The site on bacterial small ribosomal subunit protein bS16 poses a mixed chemical problem: a strand offers backbone hydrogen bonds, neighbouring helices present nonpolar surface, and acidic and basic side chains lie close together. The binder is an antibody Fv. All structures and binding outcomes here come from computation, and none has been measured.

Target sequence: MVKIRLKRMGKKRKPFYHVVVADARTARDGKIIDKVGTYDPMTTPSTINIDLEKVTTWIKNGAKPTETAKKLIDIAEKAGK

Starting design: VH: QVQLQESGPGLVKPSETLSLTCTVSGGSISSSVSIWGWIRQPPGKGLEWIGSIYYKGRTEYNPSLKSRVTISVDTSKNQFSLKMNSMTAADTAVYYCARIGRTVIIDAYPRTSPRFMYWGQGTLVTVSS VL: QSALTQPPSVSGAPGQRVAISCTGSSANIGAYNSVHWYQQLPRTAPKLLIYGSNERASGVPDRFSGSQSGTSASLVITGLQPEDEADYFCQSYDRSLDALVFGTGTKVTVL

Computed backbone of the complex, before any changes:
């Protein structure tokens, strides 16, 4: 099963996230298949950056977004219309 | 995996209308985020965006060309097309079709950042008497 | 007259580092914080190389990297190889022109 989730990047006290596609069966290793966006909570307002082409293709092919990833994707889909 | 192929005449007379078709394979032209575009490149020169068409038929054109350009889609043939009226020698170029992908960026002001993900091989169109 | 300006050419020996600048304005690079780069080998179609200013397209070697600061962007090639000899174009959107715009192009020559 393939998931779309947030992977924390950046340094201590300066969180920055990649939105990634990863195989849930090997979640222990944290390896990623693809990067589809970023989320920067440290900007005012927060910065959401989503590659709609990649995300839509992965979901169509069976990838399941986590709750947090889904919220970011839904916001991007609304705004990109 | 998506592939694009331009087709149409290589020679057009001055003042006539150019008509090109792009055939898409390896994917549906009607997918919900699909944007398709035309770009041209005069020999030895740079790239110029002509226009784009959204899967629902909405179009965007380069304002410098808008008065004489029409882009359309034929979903039954998985094709999109370019018509350009009133061709002149200055319109001699290689014409490319492309799949356009976009990134949505949301901070204070939502915006999109389009990119040309997959390109056809290009077709030379010469405007000559 | 071009919204995005690049040097006409850059050169380097094999193994060297070359950098290609893309100079824009607040109407394009400064407004969108996103620049894309294309490689065009001789007599071929352009190919997406870098997108989102710093993301490599599928299959692009890690010796290619991109960055952006303010109204300008840069493409860097480290470990320059003969097959990197090509034209390189940056691309953004320009709000004042209401158009997708490409840079003027840079020919990379490998000595």

Numbering is sequential along each chain. Binder residues are labelled heavy or light, and all others belong to the target. Initially, heavy CDR-H3 pairs with the backbone of target Ile48, Ile50 and Leu52. Each step modifies the parent, the best design so far.

## Step 1

Heavy p.Thr103Val/p.Asp107Ser accompanies light p.Tyr51Pro. In CDR-H3, the threonine rests against target Ile50 and Asp51 and the aspartate against Thr47, while the framework tyrosine hydrogen-bonds to Lys54. The variant is predicted to bind far worse, and the parent stays. No reliable complex emerges, and the three effects cannot be separated.

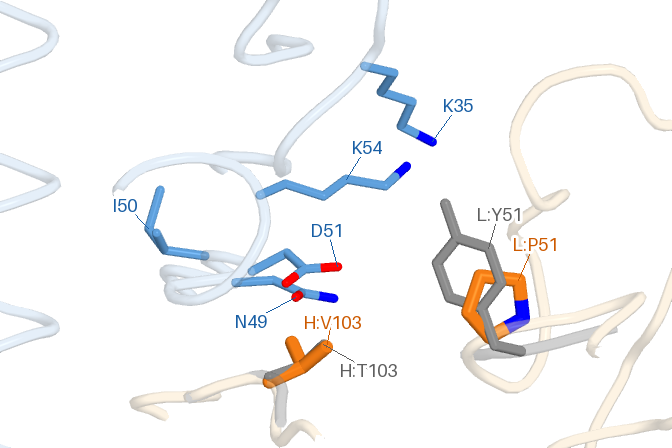
Heavy p.Thr103Val and light p.Tyr51Pro near target Ile50, Asp51 and Lys54, with old side chains gray, new ones orange and target residues blue. The close-ups each come from a single predicted structure, whose polar contacts are dashed; the discussion ignores those that don't recur across predictions.

## Step 2

Heavy p.Arg99Val replaces a CDR-H3 arginine that forms a salt bridge with target Glu53. Against this target, the variant is a worse predicted binder and is dropped. Its placement is uncertain, but valine cannot pair with a carboxylate, which probably explains the loss.

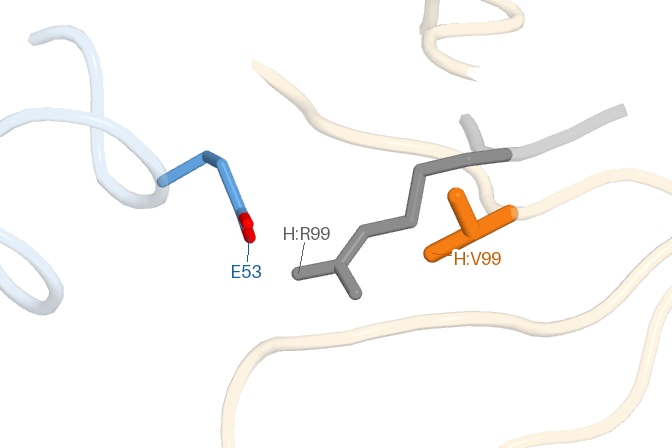
Heavy p.Arg99Val beside target Glu53.

## Step 3

Light p.Tyr51Gly changes the framework residue that hydrogen-bonds to target Lys54. Modelled target engagement is greatly reduced, so the parent stands. No dependable binding geometry is found. Glycine lacks both hydroxyl and ring, suggesting that the bond, the bulk or both matter.

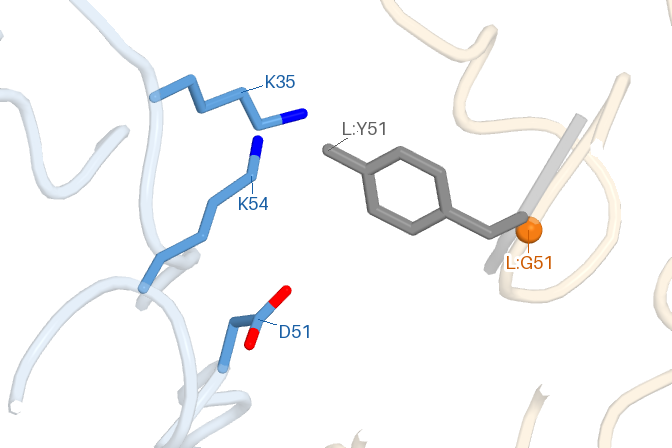
Light p.Tyr51Gly with target Lys35, Asp51 and Lys54.

## Step 4

Heavy p.Ile100Tyr/p.Arg102Lys alters CDR-H3. The isoleucine has no persistent target contact, whereas the arginine pairs backbones with Leu52 and hydrogen-bonds to the Gly80 backbone. In this variant, predicted recognition is far poorer, and neither substitution is kept. The complex is unresolved. Lysine preserves the charge, so its shorter reach or crowding by tyrosine may be responsible.

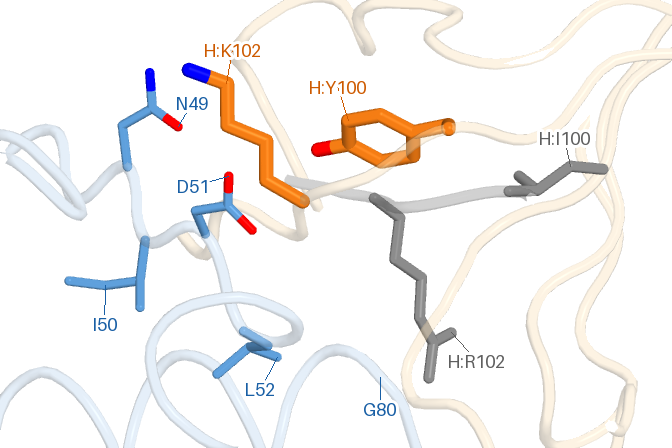
Heavy p.Ile100Tyr/p.Arg102Lys with target Asp51, Leu52 and Gly80.

## Step 5

Heavy p.Gly101Ala/p.Asp107Ser replaces a CDR-H3 glycine that grazes target Glu53 and the aspartate lying against Thr47. The variant is predicted to bind far better and becomes the parent.

Alanine now packs against Glu53. Serine retains the Thr47 packing and adds hydrogen bonds to Thr47 and the Pro45 backbone. A methyl group plausibly fills a gap, while a hydroxyl can donate bonds that a carboxylate cannot. Either change could supply the gain.

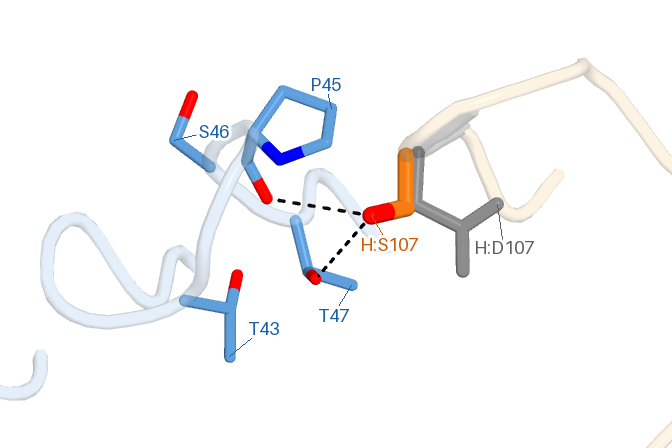
Heavy p.Asp107Ser with target Thr43, Pro45, Ser46 and Thr47.

## Step 6

Heavy p.Val33Thr/p.Lys56Asp accompanies light p.Arg95Asp. The CDR-H1 valine touches target Thr56, while the CDR-H2 lysine and CDR-L3 arginine lack stable contacts. The result is a far worse predicted binder than the parent, which remains. With no trustworthy structure, the charge reversals and the added polarity beside Thr56 are all possible causes.

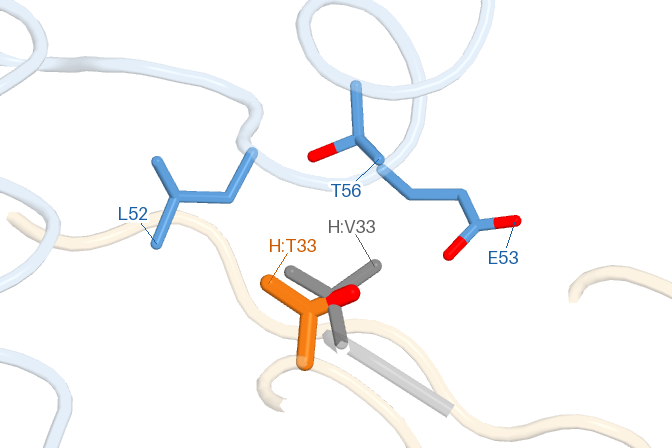
Heavy p.Val33Thr near target Leu52, Glu53 and Thr56.

## Step 7

Heavy p.Val33Thr/p.Thr103Tyr/p.Met117Lys changes residues that lie against target Thr56, Asp51 and Glu53, respectively, the last two from CDR-H3. Computed engagement falls sharply, and the set is discarded. The binder cannot be placed reliably. A large ring beside the paired strand might disrupt the fit, as might either polar replacement.

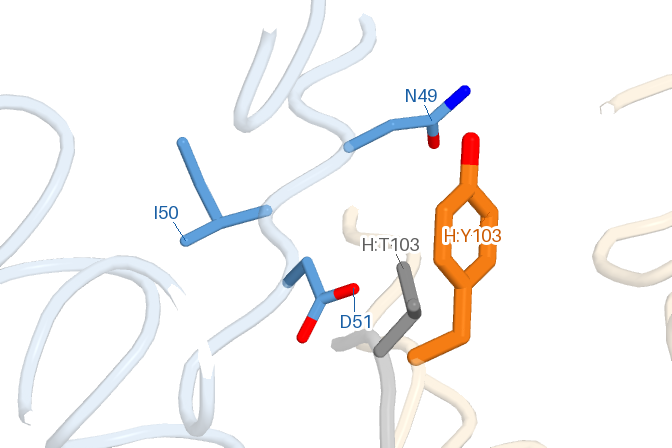
Heavy p.Thr103Tyr with target Asn49, Ile50 and Asp51.

## Step 8

Heavy p.Ser32Phe/p.Val104Ala accompanies light p.Tyr51His. The CDR-H1 serine has no consistent contact, the CDR-H3 valine pairs backbones with target Ile50 and nestles against Leu52 and Ala76, and the tyrosine bonds to Lys54. Predicted recognition is much poorer, leaving the parent unchanged. No convincing arrangement emerges. Alanine would cover less nonpolar surface, although its effect is not isolated.

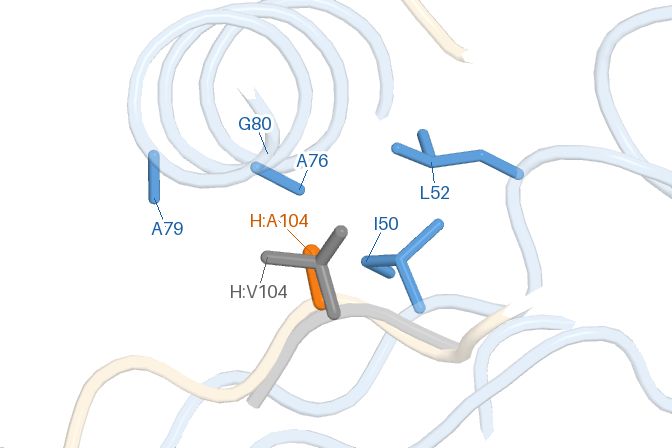
Heavy p.Val104Ala with target Ile50, Leu52 and Ala76.

## Step 9

Heavy p.Arg102Leu replaces the arginine bonded to the backbones of target Leu52 and Gly80. The variant is expected to bind better and is carried forward.

Leucine preserves the main-chain bond to Leu52 and packs against Gly80 instead of bonding to it. Elsewhere, heavy Arg58 gains a hydrogen bond to the target Lys81 backbone. Positive charge thus appears unnecessary at heavy position 102, and the benefit may come from nonpolar packing, the new bond or both.

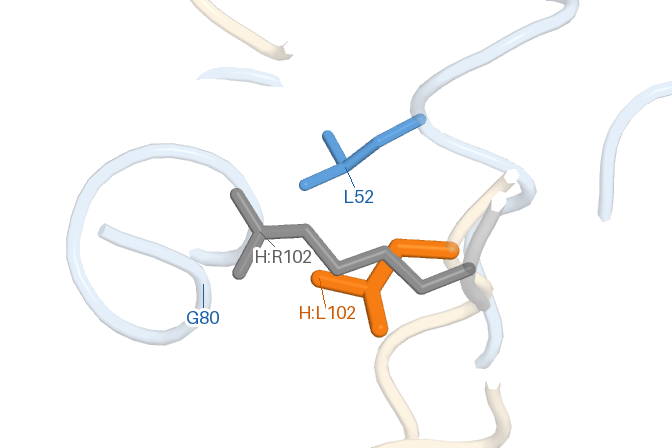
Heavy p.Arg102Leu beside target Leu52 and Gly80.

## Step 10

Light p.Ser53Asn changes a CDR-L2 serine with no lasting target contact. The variant is about as good a predicted binder as the parent, which is retained. Asparagine also finds no regular partner, probably explaining why this polar exchange matters little.

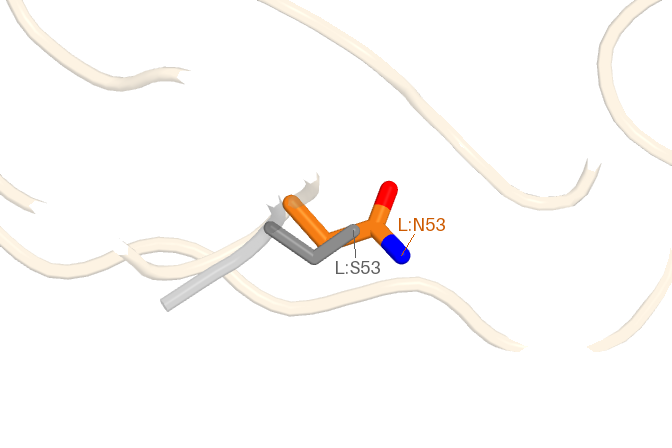
Light p.Ser53Asn, with no target residue close enough to draw.

## Step 11

Heavy p.Arg99Glu/p.Ile106Phe replaces the arginine paired with target Glu53 and a CDR-H3 isoleucine that shares a backbone bond with Ile48 and touches Ile75 and Ala79. Modelled engagement is far lower, and the parent stays. No credible complex forms. Repulsion between the new glutamate and Glu53 is plausible, though the larger phenylalanine may contribute.

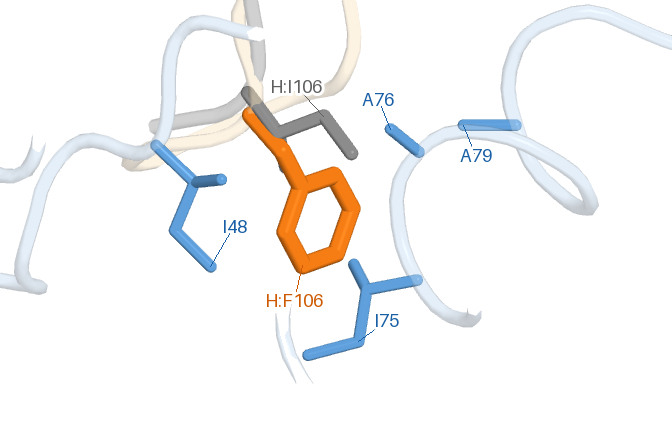
Heavy p.Ile106Phe with target Ile48, Ile75, Ala76 and Ala79.

## Step 12

Heavy p.Ser31Asp/p.Pro110Ile/p.Met117Leu changes a CDR-H1 serine without stable contacts, a CDR-H3 proline that just brushes target Ala79, and the methionine against Glu53. Predicted recognition is better, and all three substitutions enter the parent.

Isoleucine now packs against Ala79, leucine maintains the Glu53 contact, and aspartate has no consistent target partner. Fuller nonpolar coverage of the helix is a reasonable explanation, but no substitution is tested alone.

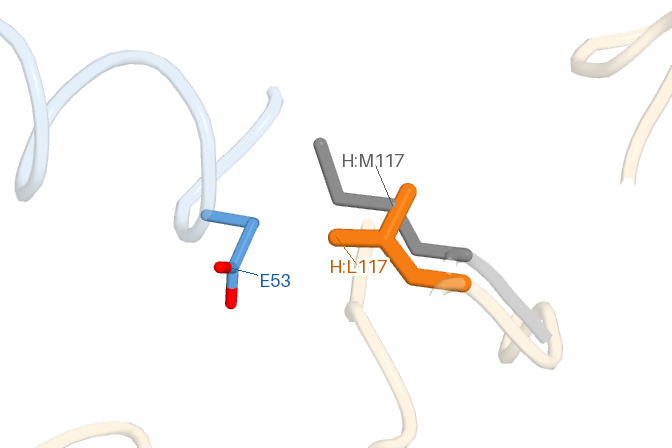
Heavy p.Met117Leu beside target Glu53.

## Step 13

Heavy p.Ser32Asp/p.Ile105Tyr replaces a CDR-H1 serine that now skims target Lys81 and a CDR-H3 isoleucine resting on Asn49. The variant is predicted to bind worse and is not adopted. Aspartate also only skims Lys81, while tyrosine reaches both Thr47 and Asn49. These contacts do not explain the decline.

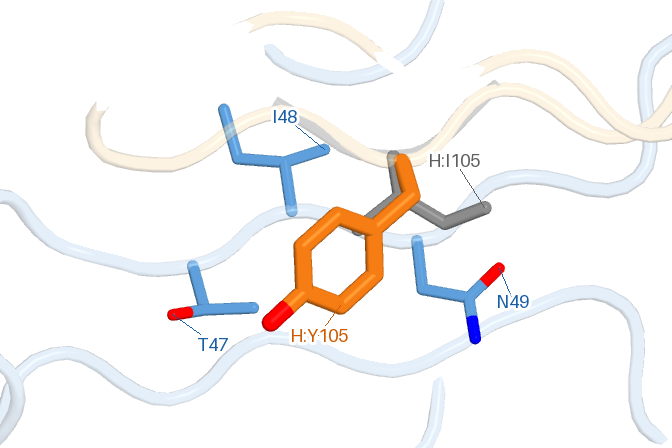
Heavy p.Ile105Tyr with target Thr47, Ile48 and Asn49.

## Step 14

Heavy p.Arg99Lys exchanges the arginine that forms the salt bridge to target Glu53. As a binder, the variant is computed to roughly equal the parent, so arginine stays. Lysine preserves the bridge. Given the loss with valine, charge seems more important here than the particular basic group.

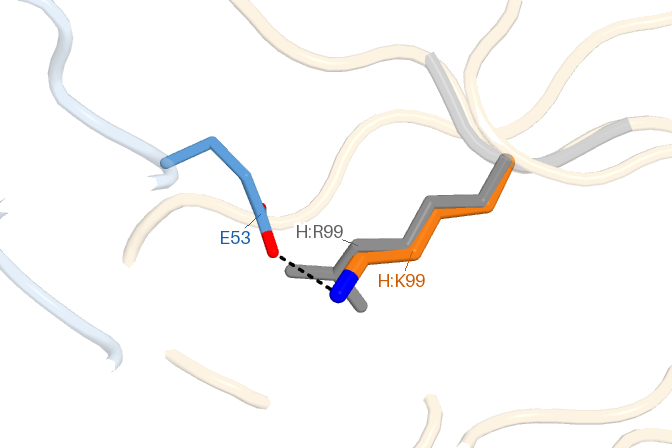
Heavy p.Arg99Lys beside target Glu53.

## Step 15

Heavy p.Ile105Trp/p.Ile106Phe/p.Ile110Val alters three CDR-H3 isoleucines. The first touches target Asn49, the second bonds to the Ile48 backbone and meets Ile75 and Ala79, and the third touches Ala79. Predicted engagement is greatly reduced, and the parent stands.

Those contacts persist, with tryptophan additionally packing against Thr47 and phenylalanine against Ile48, so contacts alone do not account for the result. The aromatic bulk may strain the loop.

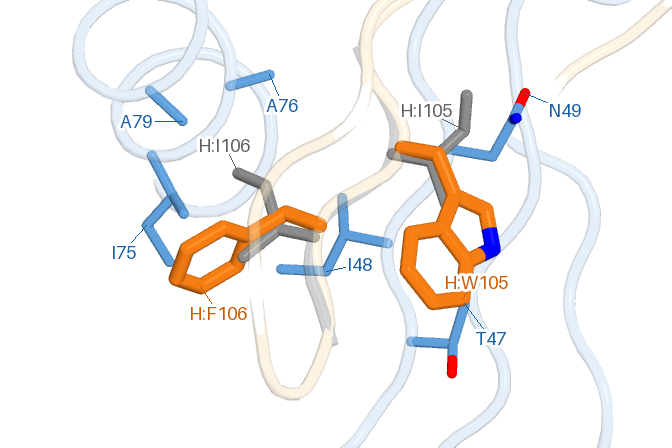
Heavy p.Ile105Trp/p.Ile106Phe with target Thr47, Ile48, Asn49, Ile75 and Ala79.

## Step 16

Heavy p.Arg99Thr/p.Ala101Lys/p.Arg115Glu replaces the CDR-H3 arginines bridging to target Glu53 and Asp51, respectively, and the alanine against Glu53. Modelled recognition is far poorer, and the variant is dropped. Its binding geometry is undetermined. Losing both salt bridges and placing an acid near Asp51 probably hurts, and lysine may crowd the alanine's site.

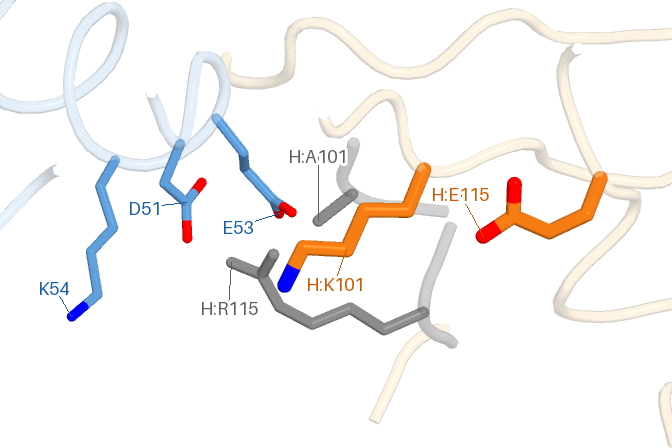
Heavy p.Ala101Lys/p.Arg115Glu with target Asp51, Glu53 and Lys54.

## Final design

The best design comes from step 12 and is predicted to bind far better than the start, with a confidently modelled interface. It carries heavy p.Ser31Asp/p.Gly101Ala/p.Arg102Leu/p.Asp107Ser/p.Pro110Ile/p.Met117Leu and an unchanged light chain.

Final sequence: VH: QVQLQESGPGLVKPSETLSLTCTVSGGSISDSVSIWGWIRQPPGKGLEWIGSIYYKGRTEYNPSLKSRVTISVDTSKNQFSLKMNSMTAADTAVYYCARIALTVIISAYIRTSPRFLYWGQGTLVTVSS VL: QSALTQPPSVSGAPGQRVAISCTGSSANIGAYNSVHWYQQLPRTAPKLLIYGSNERASGVPDRFSGSQSGTSASLVITGLQPEDEADYFCQSYDRSLDALVFGTGTKVTVL

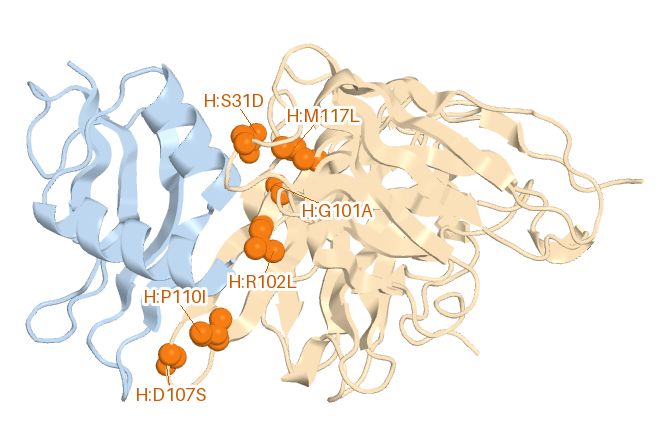
The final complex, with the target pale blue, the binder pale orange and side chains that differ from the start as orange spheres.

The predictions favor a CDR-H3 that pairs backbones with the target, joining heavy positions 102, 104 and 106 to Leu52, Ile50 and Ile48. Aliphatic side chains at heavy 102, 104, 106 and 110 cover Leu52 and the helix from Ile75 to Gly80. Alanine at heavy 101 and a small hydrogen-bond donor at heavy 107 are favored as a pair.

Around this core, the preferred design matches charges: arginine or lysine at heavy 99 meets target Glu53, heavy Arg115 meets Asp51, and light Glu55 meets Lys35. Light Tyr51 bonds to Lys54, while heavy Val33 and heavy Leu117 pack against Thr56 and Glu53.

The clearest predicted liabilities are removing the positive charge at heavy 99 and stripping the side chain from light Tyr51. Combined substitutions also argue, less directly, against aromatic residues at heavy 103, 105 and 106, shrinking heavy Val104, and placing acids opposite target Asp51 and Glu53.